A minibinder against an Isoptericola DUF305 domain-containing protein

The starting design is a 77-residue minibinder that lays its beta sheet across a mostly helical face of the target, a DUF305 domain-containing protein from Isoptericola. All structures and binding outcomes here are computed, not measured.

Target: MTARSTAAALGAALTLTVSACAADDPAAVDDHNQVDVMFAQMMIPHHADAIAMSQALLDADGVDAEVRDLARSVADSQSQENTRMNDWLGARELERVDDTVPEITAQDLAAVPADELQEVFLRQMTVHHEHGVQMADRVVTDGSSTEMVELAAGMVAAQTAEIEQMDVLLAASGTGESS

Starting design: MEEEVILGGKKYKVLELDSTDEDLMIGLTVVLQDEDDEQLMFFAEYYKDGTINIYSSPGYSDDFLDDLEDFLDDYLS

The binder's Met41, Phe43 and Tyr55 surround target Met42, while its Glu16 forms a salt bridge with target Arg138. Below, residues belong to the binder unless marked as the target's. Each mutant is built on and compared with the reference, the best design so far.

The first mutant changes Leu28 to Gln, Gln39 to Asn and Ser56 to Leu. Gln39 has a backbone hydrogen bond with target Gln34; the others only graze the target. The change hurts predicted binding badly. No reliable pose emerges, leaving the cause unclear.

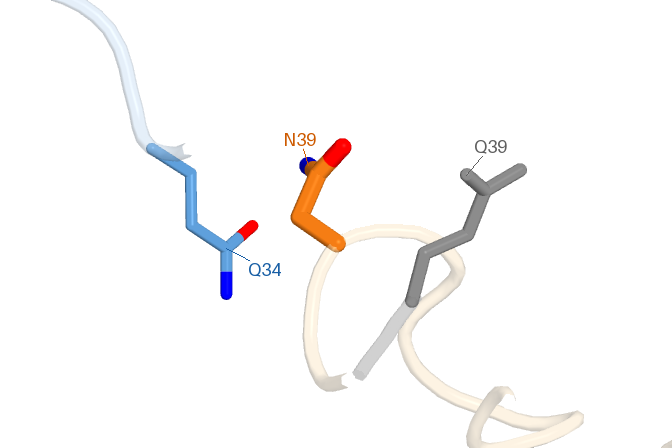
Gln39 to Asn, overlaid on the earlier pose near target Gln34, with the old side chain gray, the new one orange and target residues blue. These views use one predicted model apiece and draw its polar contacts as dashes; the discussion ignores those that don't recur across predictions.

Next come Asp23 to Leu, Phe42 to Leu, Glu45 to Asp and Asp49 to Glu. Only Glu45 is firmly engaged, hydrogen bonding to target His46 and His131. Here the mutations sharply lower predicted binding. The pose is uncertain, but the shorter Asp45 may fail to reach those histidines.

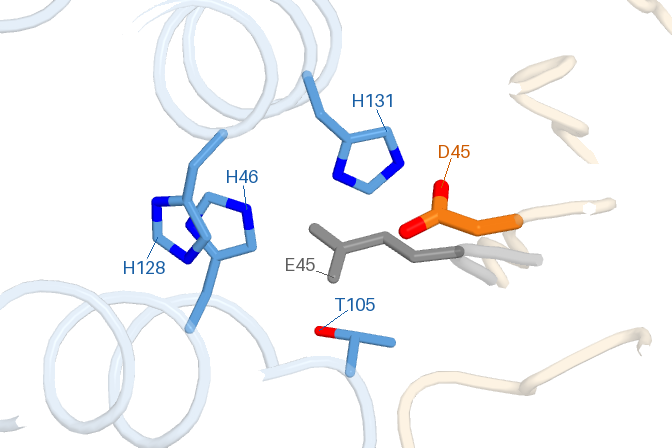
Glu45 to Asp, with target His46, His128 and His131.

Phe42 to Tyr, Glu45 to Gln, Tyr55 to Phe and Ser56 to Asn are combined. Tyr55 rests against target Met42, Pro45 and His46 and hydrogen bonds to target Asp49. For this mutant, modelled binding strength shrinks. No clear pose results, though losing the Tyr55 hydroxyl plausibly contributes.

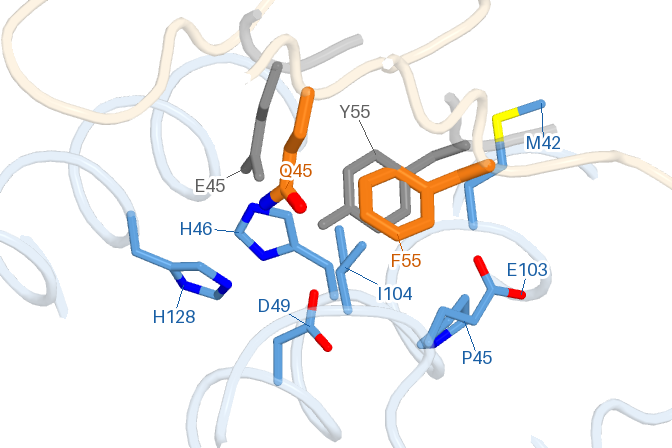
Tyr55 to Phe and Glu45 to Gln, with target His46 and Asp49.

Another mutant carries Met25 to Leu, Phe43 to Trp, Tyr47 to Phe and Pro58 to Ala. Met25 touches target Val127 and His131, Phe43 target Met42 and Met135, and Pro58 target Gln41 and Glu95. With these mutations, affinity is expected to decrease. The new contacts are unresolved; reshaping several packed side chains may spoil the fit.

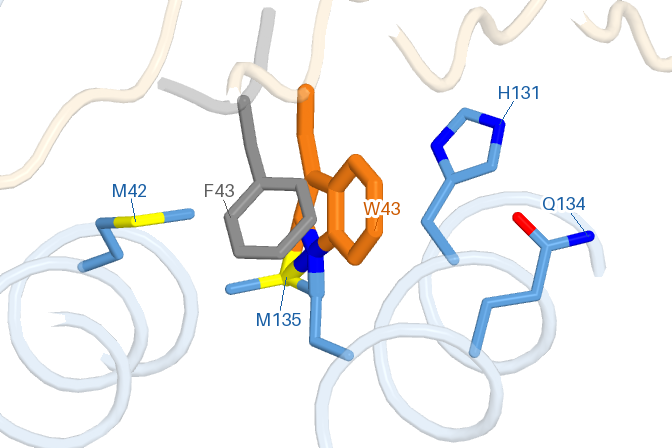
Phe43 to Trp, with target Met42, His131 and Met135.

Glu22 to Asn accompanies Phe42 to Tyr, Tyr55 to Lys and Ser56 to Thr. Glu22 lies on target Val127, and Tyr55 covers target Pro45 and His46. The set seems to diminish predicted affinity. No dependable pose is found, but lysine may be a poor substitute for the ring, even near target Asp49.

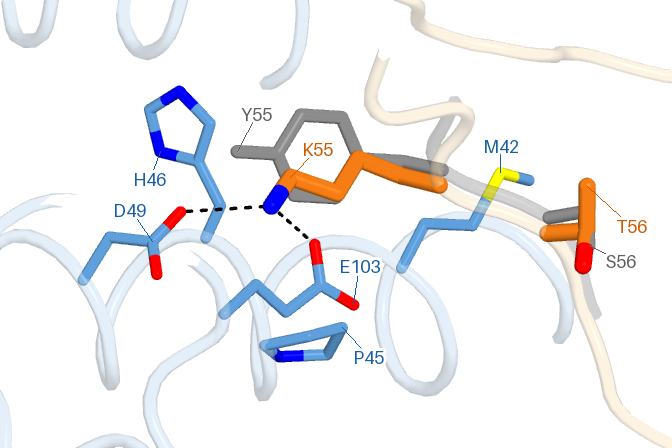
Tyr55 to Lys and Ser56 to Thr, with target Pro45, His46 and Asp49.

Leu24 to Ile comes with Ala44 to Lys, Tyr55 to Glu and Ser56 to Glu. Apart from Tyr55, only Leu24 makes real contact, with target Arg123 and Gln124. The change hurts computed binding. The mutant cannot be placed reliably, though target Asp49 might repel Glu55.

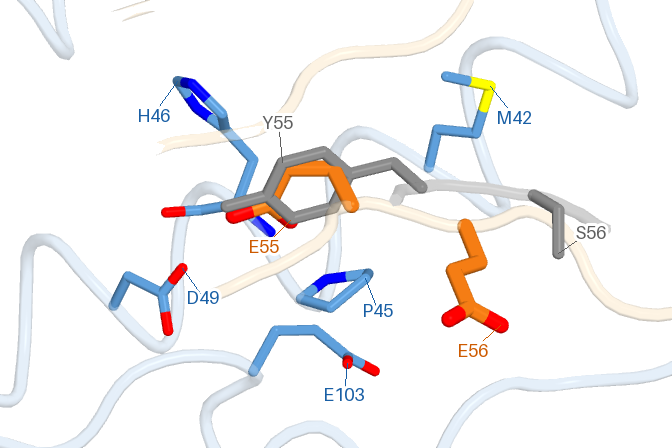
Tyr55 to Glu and Ser56 to Glu, with target Met42, His46 and Asp49.

Met41 to Phe alters a residue that touches target Met38, Met42 and Arg138. Here the mutation keeps predicted binding about steady, and the starting design remains the reference. The ring also reaches target Val35, apparently to little effect.

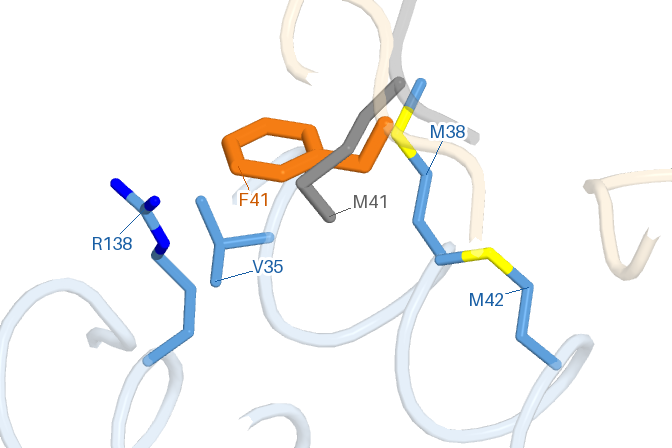
Met41 to Phe, with target Val35, Met38, Met42 and Arg138.

Met41 to Phe returns with Glu22 to Lys and Gly27 to Ile. Glu22 sits near the like-charged target Glu130, and Gly27 only skims target His131. For this mutant, predicted binding strength grows greatly, and it becomes the reference. Lys22 forms a salt bridge with target Glu130, Ile27 presses against target His131, and Glu38 gains a hydrogen bond to target Gln34. Since Phe41 alone is neutral, the gain probably involves filling the space at position 27, reversing the charge, or both.

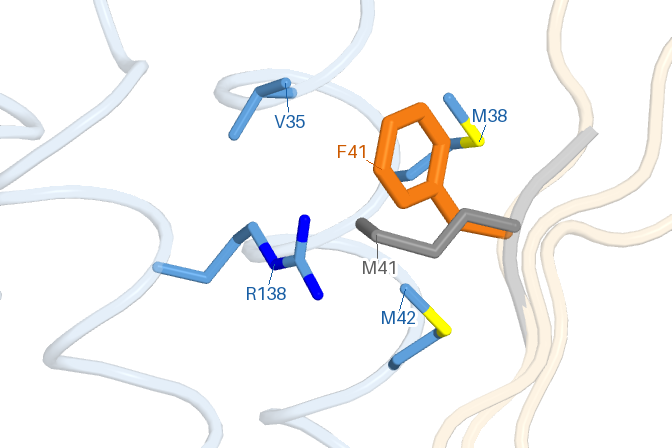
Met41 to Phe in the combined mutant, with target Val35, Met38 and Arg138.

Phe43 to Tyr adds a hydroxyl to the ring lying on target Met42 and Met135. With this mutation, affinity is expected to increase, and Tyr43 joins the reference. It keeps both methionine contacts, meets target His131 and hydrogen bonds to target Arg138. Adding a polar anchor without sacrificing packing probably explains the gain.

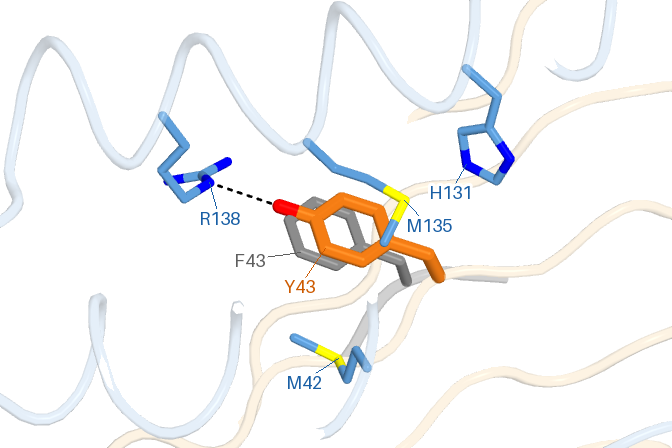
Phe43 to Tyr, with target Met42, His131, Met135 and Arg138.

Leu24 to Val, Phe41 to Met, Ile52 to Met and Asn53 to Thr follow. In the reference, Leu24 meets target Arg123 and Gln124, Phe41 covers the patch around target Met38, Ile52 brushes target Thr105, and Asn53 hydrogen bonds to the backbone of target Ala106. The set seems to enhance modelled affinity and is carried forward. Val24 contacts target Arg123 and Val127, Thr53 touches target Glu103, and Leu28 gains a backbone hydrogen bond with target His131. The sheet may sit better, but no single mutation can be credited.

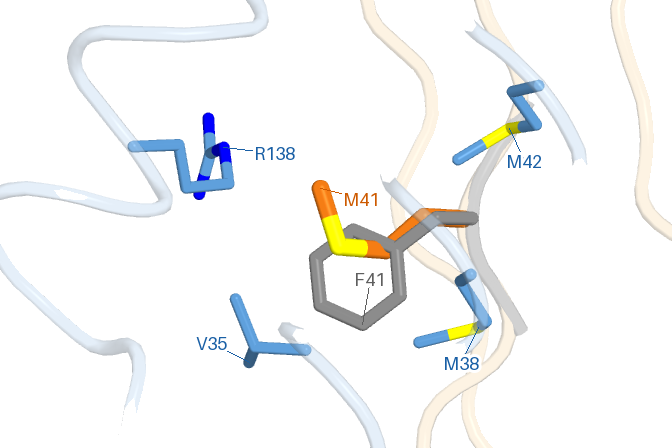
Phe41 to Met, with target Val35, Met38, Met42 and Arg138.

Tyr55 to Trp, Ser57 to Lys and Pro58 to Ser are made together. Tyr55 hydrogen bonds to target Asp49 and Ser57 to target Gln41, which Pro58 also touches. The change hurts predicted binding severely. No trustworthy pose remains; the larger side chains may disrupt both bonds.

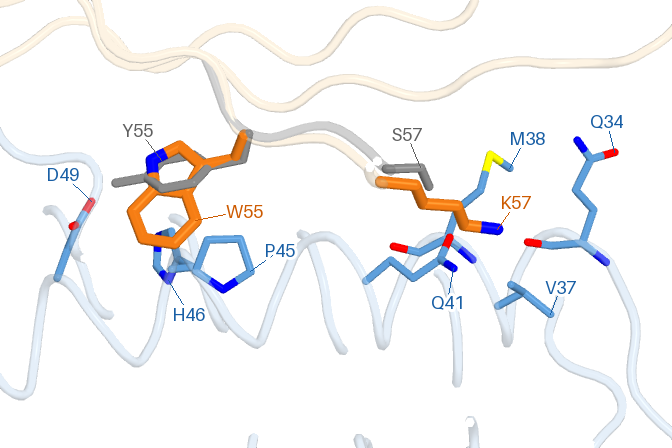
Tyr55 to Trp and Ser57 to Lys, overlaid on the earlier pose near target Gln41 and Asp49.

The next mutant has Glu2 to Pro, Lys22 to Glu, Leu40 to Phe and Phe71 to Tyr. Only Lys22, paired with target Glu130, has substantial contact. Here the mutations keep computed binding roughly steady and are not retained. Glu22 still touches target Val127 but loses the salt bridge, suggesting that Ile27 matters more to the earlier gain.

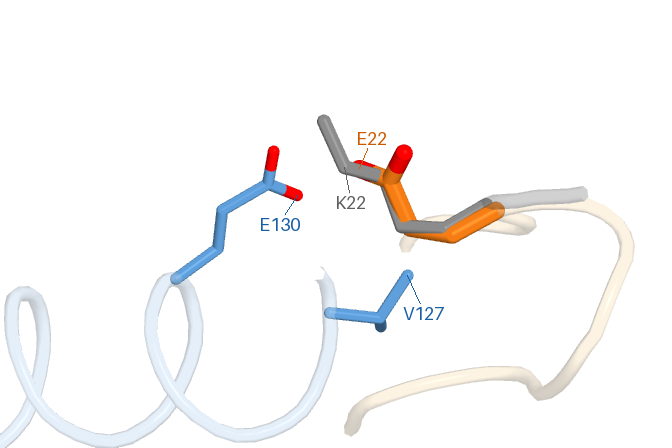
Lys22 to Glu, with target Val127 and Glu130.

Thr20 to His, Leu28 to Thr and Thr51 to Tyr come next. Neither original threonine now has a lasting contact, while Leu28 has its backbone bond with target His131. For this mutant, predicted binding strength persists, and the reference stands. Thr28 preserves that bond, and Tyr51 adds one to the backbone of target Glu103, perhaps too exposed to matter.

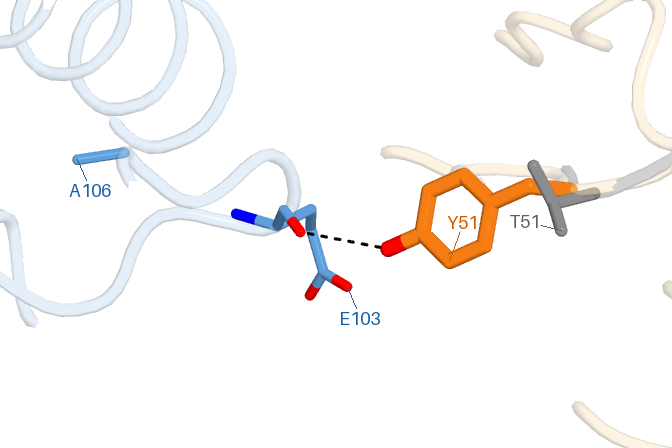
Thr51 to Tyr, with target Glu103 and Ala106.

Ile27 to Tyr joins Thr29 to Tyr, Tyr47 to Gln and Tyr55 to Gln. Ile27 leans on target His131, and Tyr55 on target Pro45, His46, Asp49 and Glu103. With these mutations, affinity is expected to decrease steeply. Tyr27 reaches target Val127 and Tyr29 bonds to target Arg138, but Gln55 retains only target Glu103. Hydrogen bonds from Leu28 to target His131 and Glu45 to target His128 vanish. The missing ring at 55 and extra bulk at 27 may unseat the sheet.

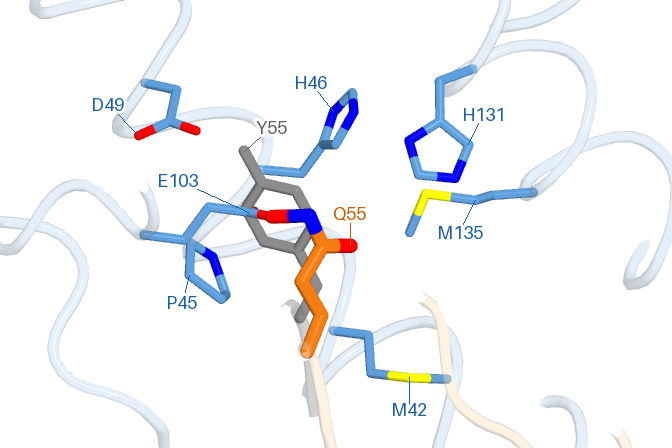
Tyr55 to Gln, with target Pro45, His46, Asp49 and Glu103.

Ile27 to Leu, Glu38 to Ile, Tyr55 to Arg and Ser57 to Asp replace residues touching target His131, Gln34 (faintly), Asp49 and Gln41, respectively. The set seems to diminish predicted affinity greatly. Without a credible pose the cause is uncertain, though losing Tyr55 is again a suspect.

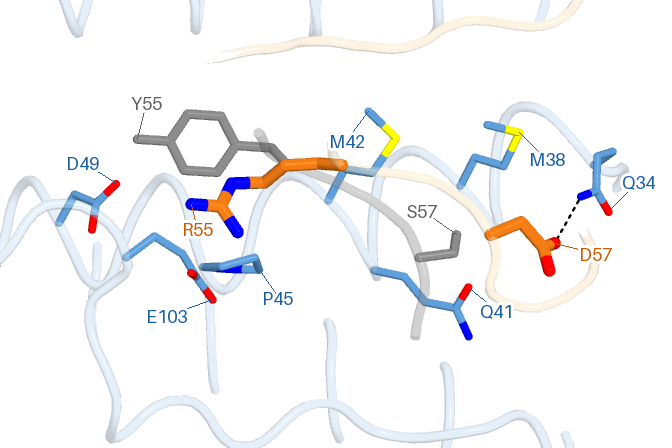
Tyr55 to Arg and Ser57 to Asp, with target Gln41, Pro45 and Asp49.

The best design carries Glu22 to Lys, Leu24 to Val, Gly27 to Ile, Phe43 to Tyr, Ile52 to Met and Asn53 to Thr. Its interface is confidently modelled, and its predicted binding is far better than the starting design's.

Final design: MEEEVILGGKKYKVLELDSTDKDVMIILTVVLQDEDDEQLMFYAEYYKDGTMTIYSSPGYSDDFLDDLEDFLDDYLS

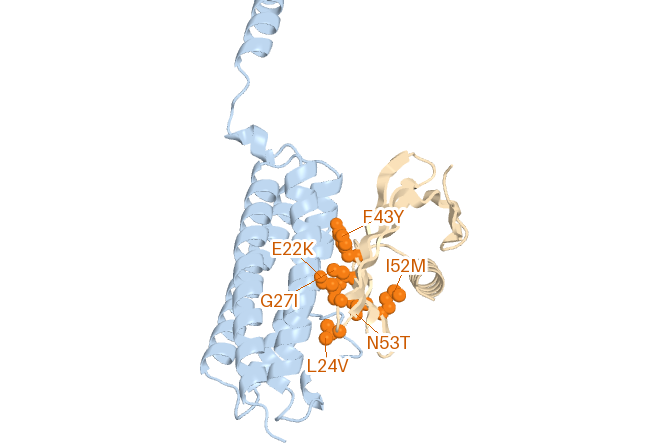
The final complex, with the target pale blue, the binder pale orange and side chains that differ from the start as orange spheres.

The predictions favor a sheet that combines hydrophobic packing with well-placed hydrogen bonds. The clearest preference is tyrosine at 43, covering target Met42 and Met135 while bonding to target Arg138. Evidence from combined mutations supports isoleucine at 27 against target His131, glutamate at 45 among the target's histidines, and tyrosine at 55 by target Pro45 and Asp49. Position 41 accepts methionine or phenylalanine, and the charge at 22 appears secondary. The predictions argue against replacing Glu45, Tyr55, or Ser57 and Pro58 beside target Gln41: every mutant that does so fares worse, although each also carries other mutations.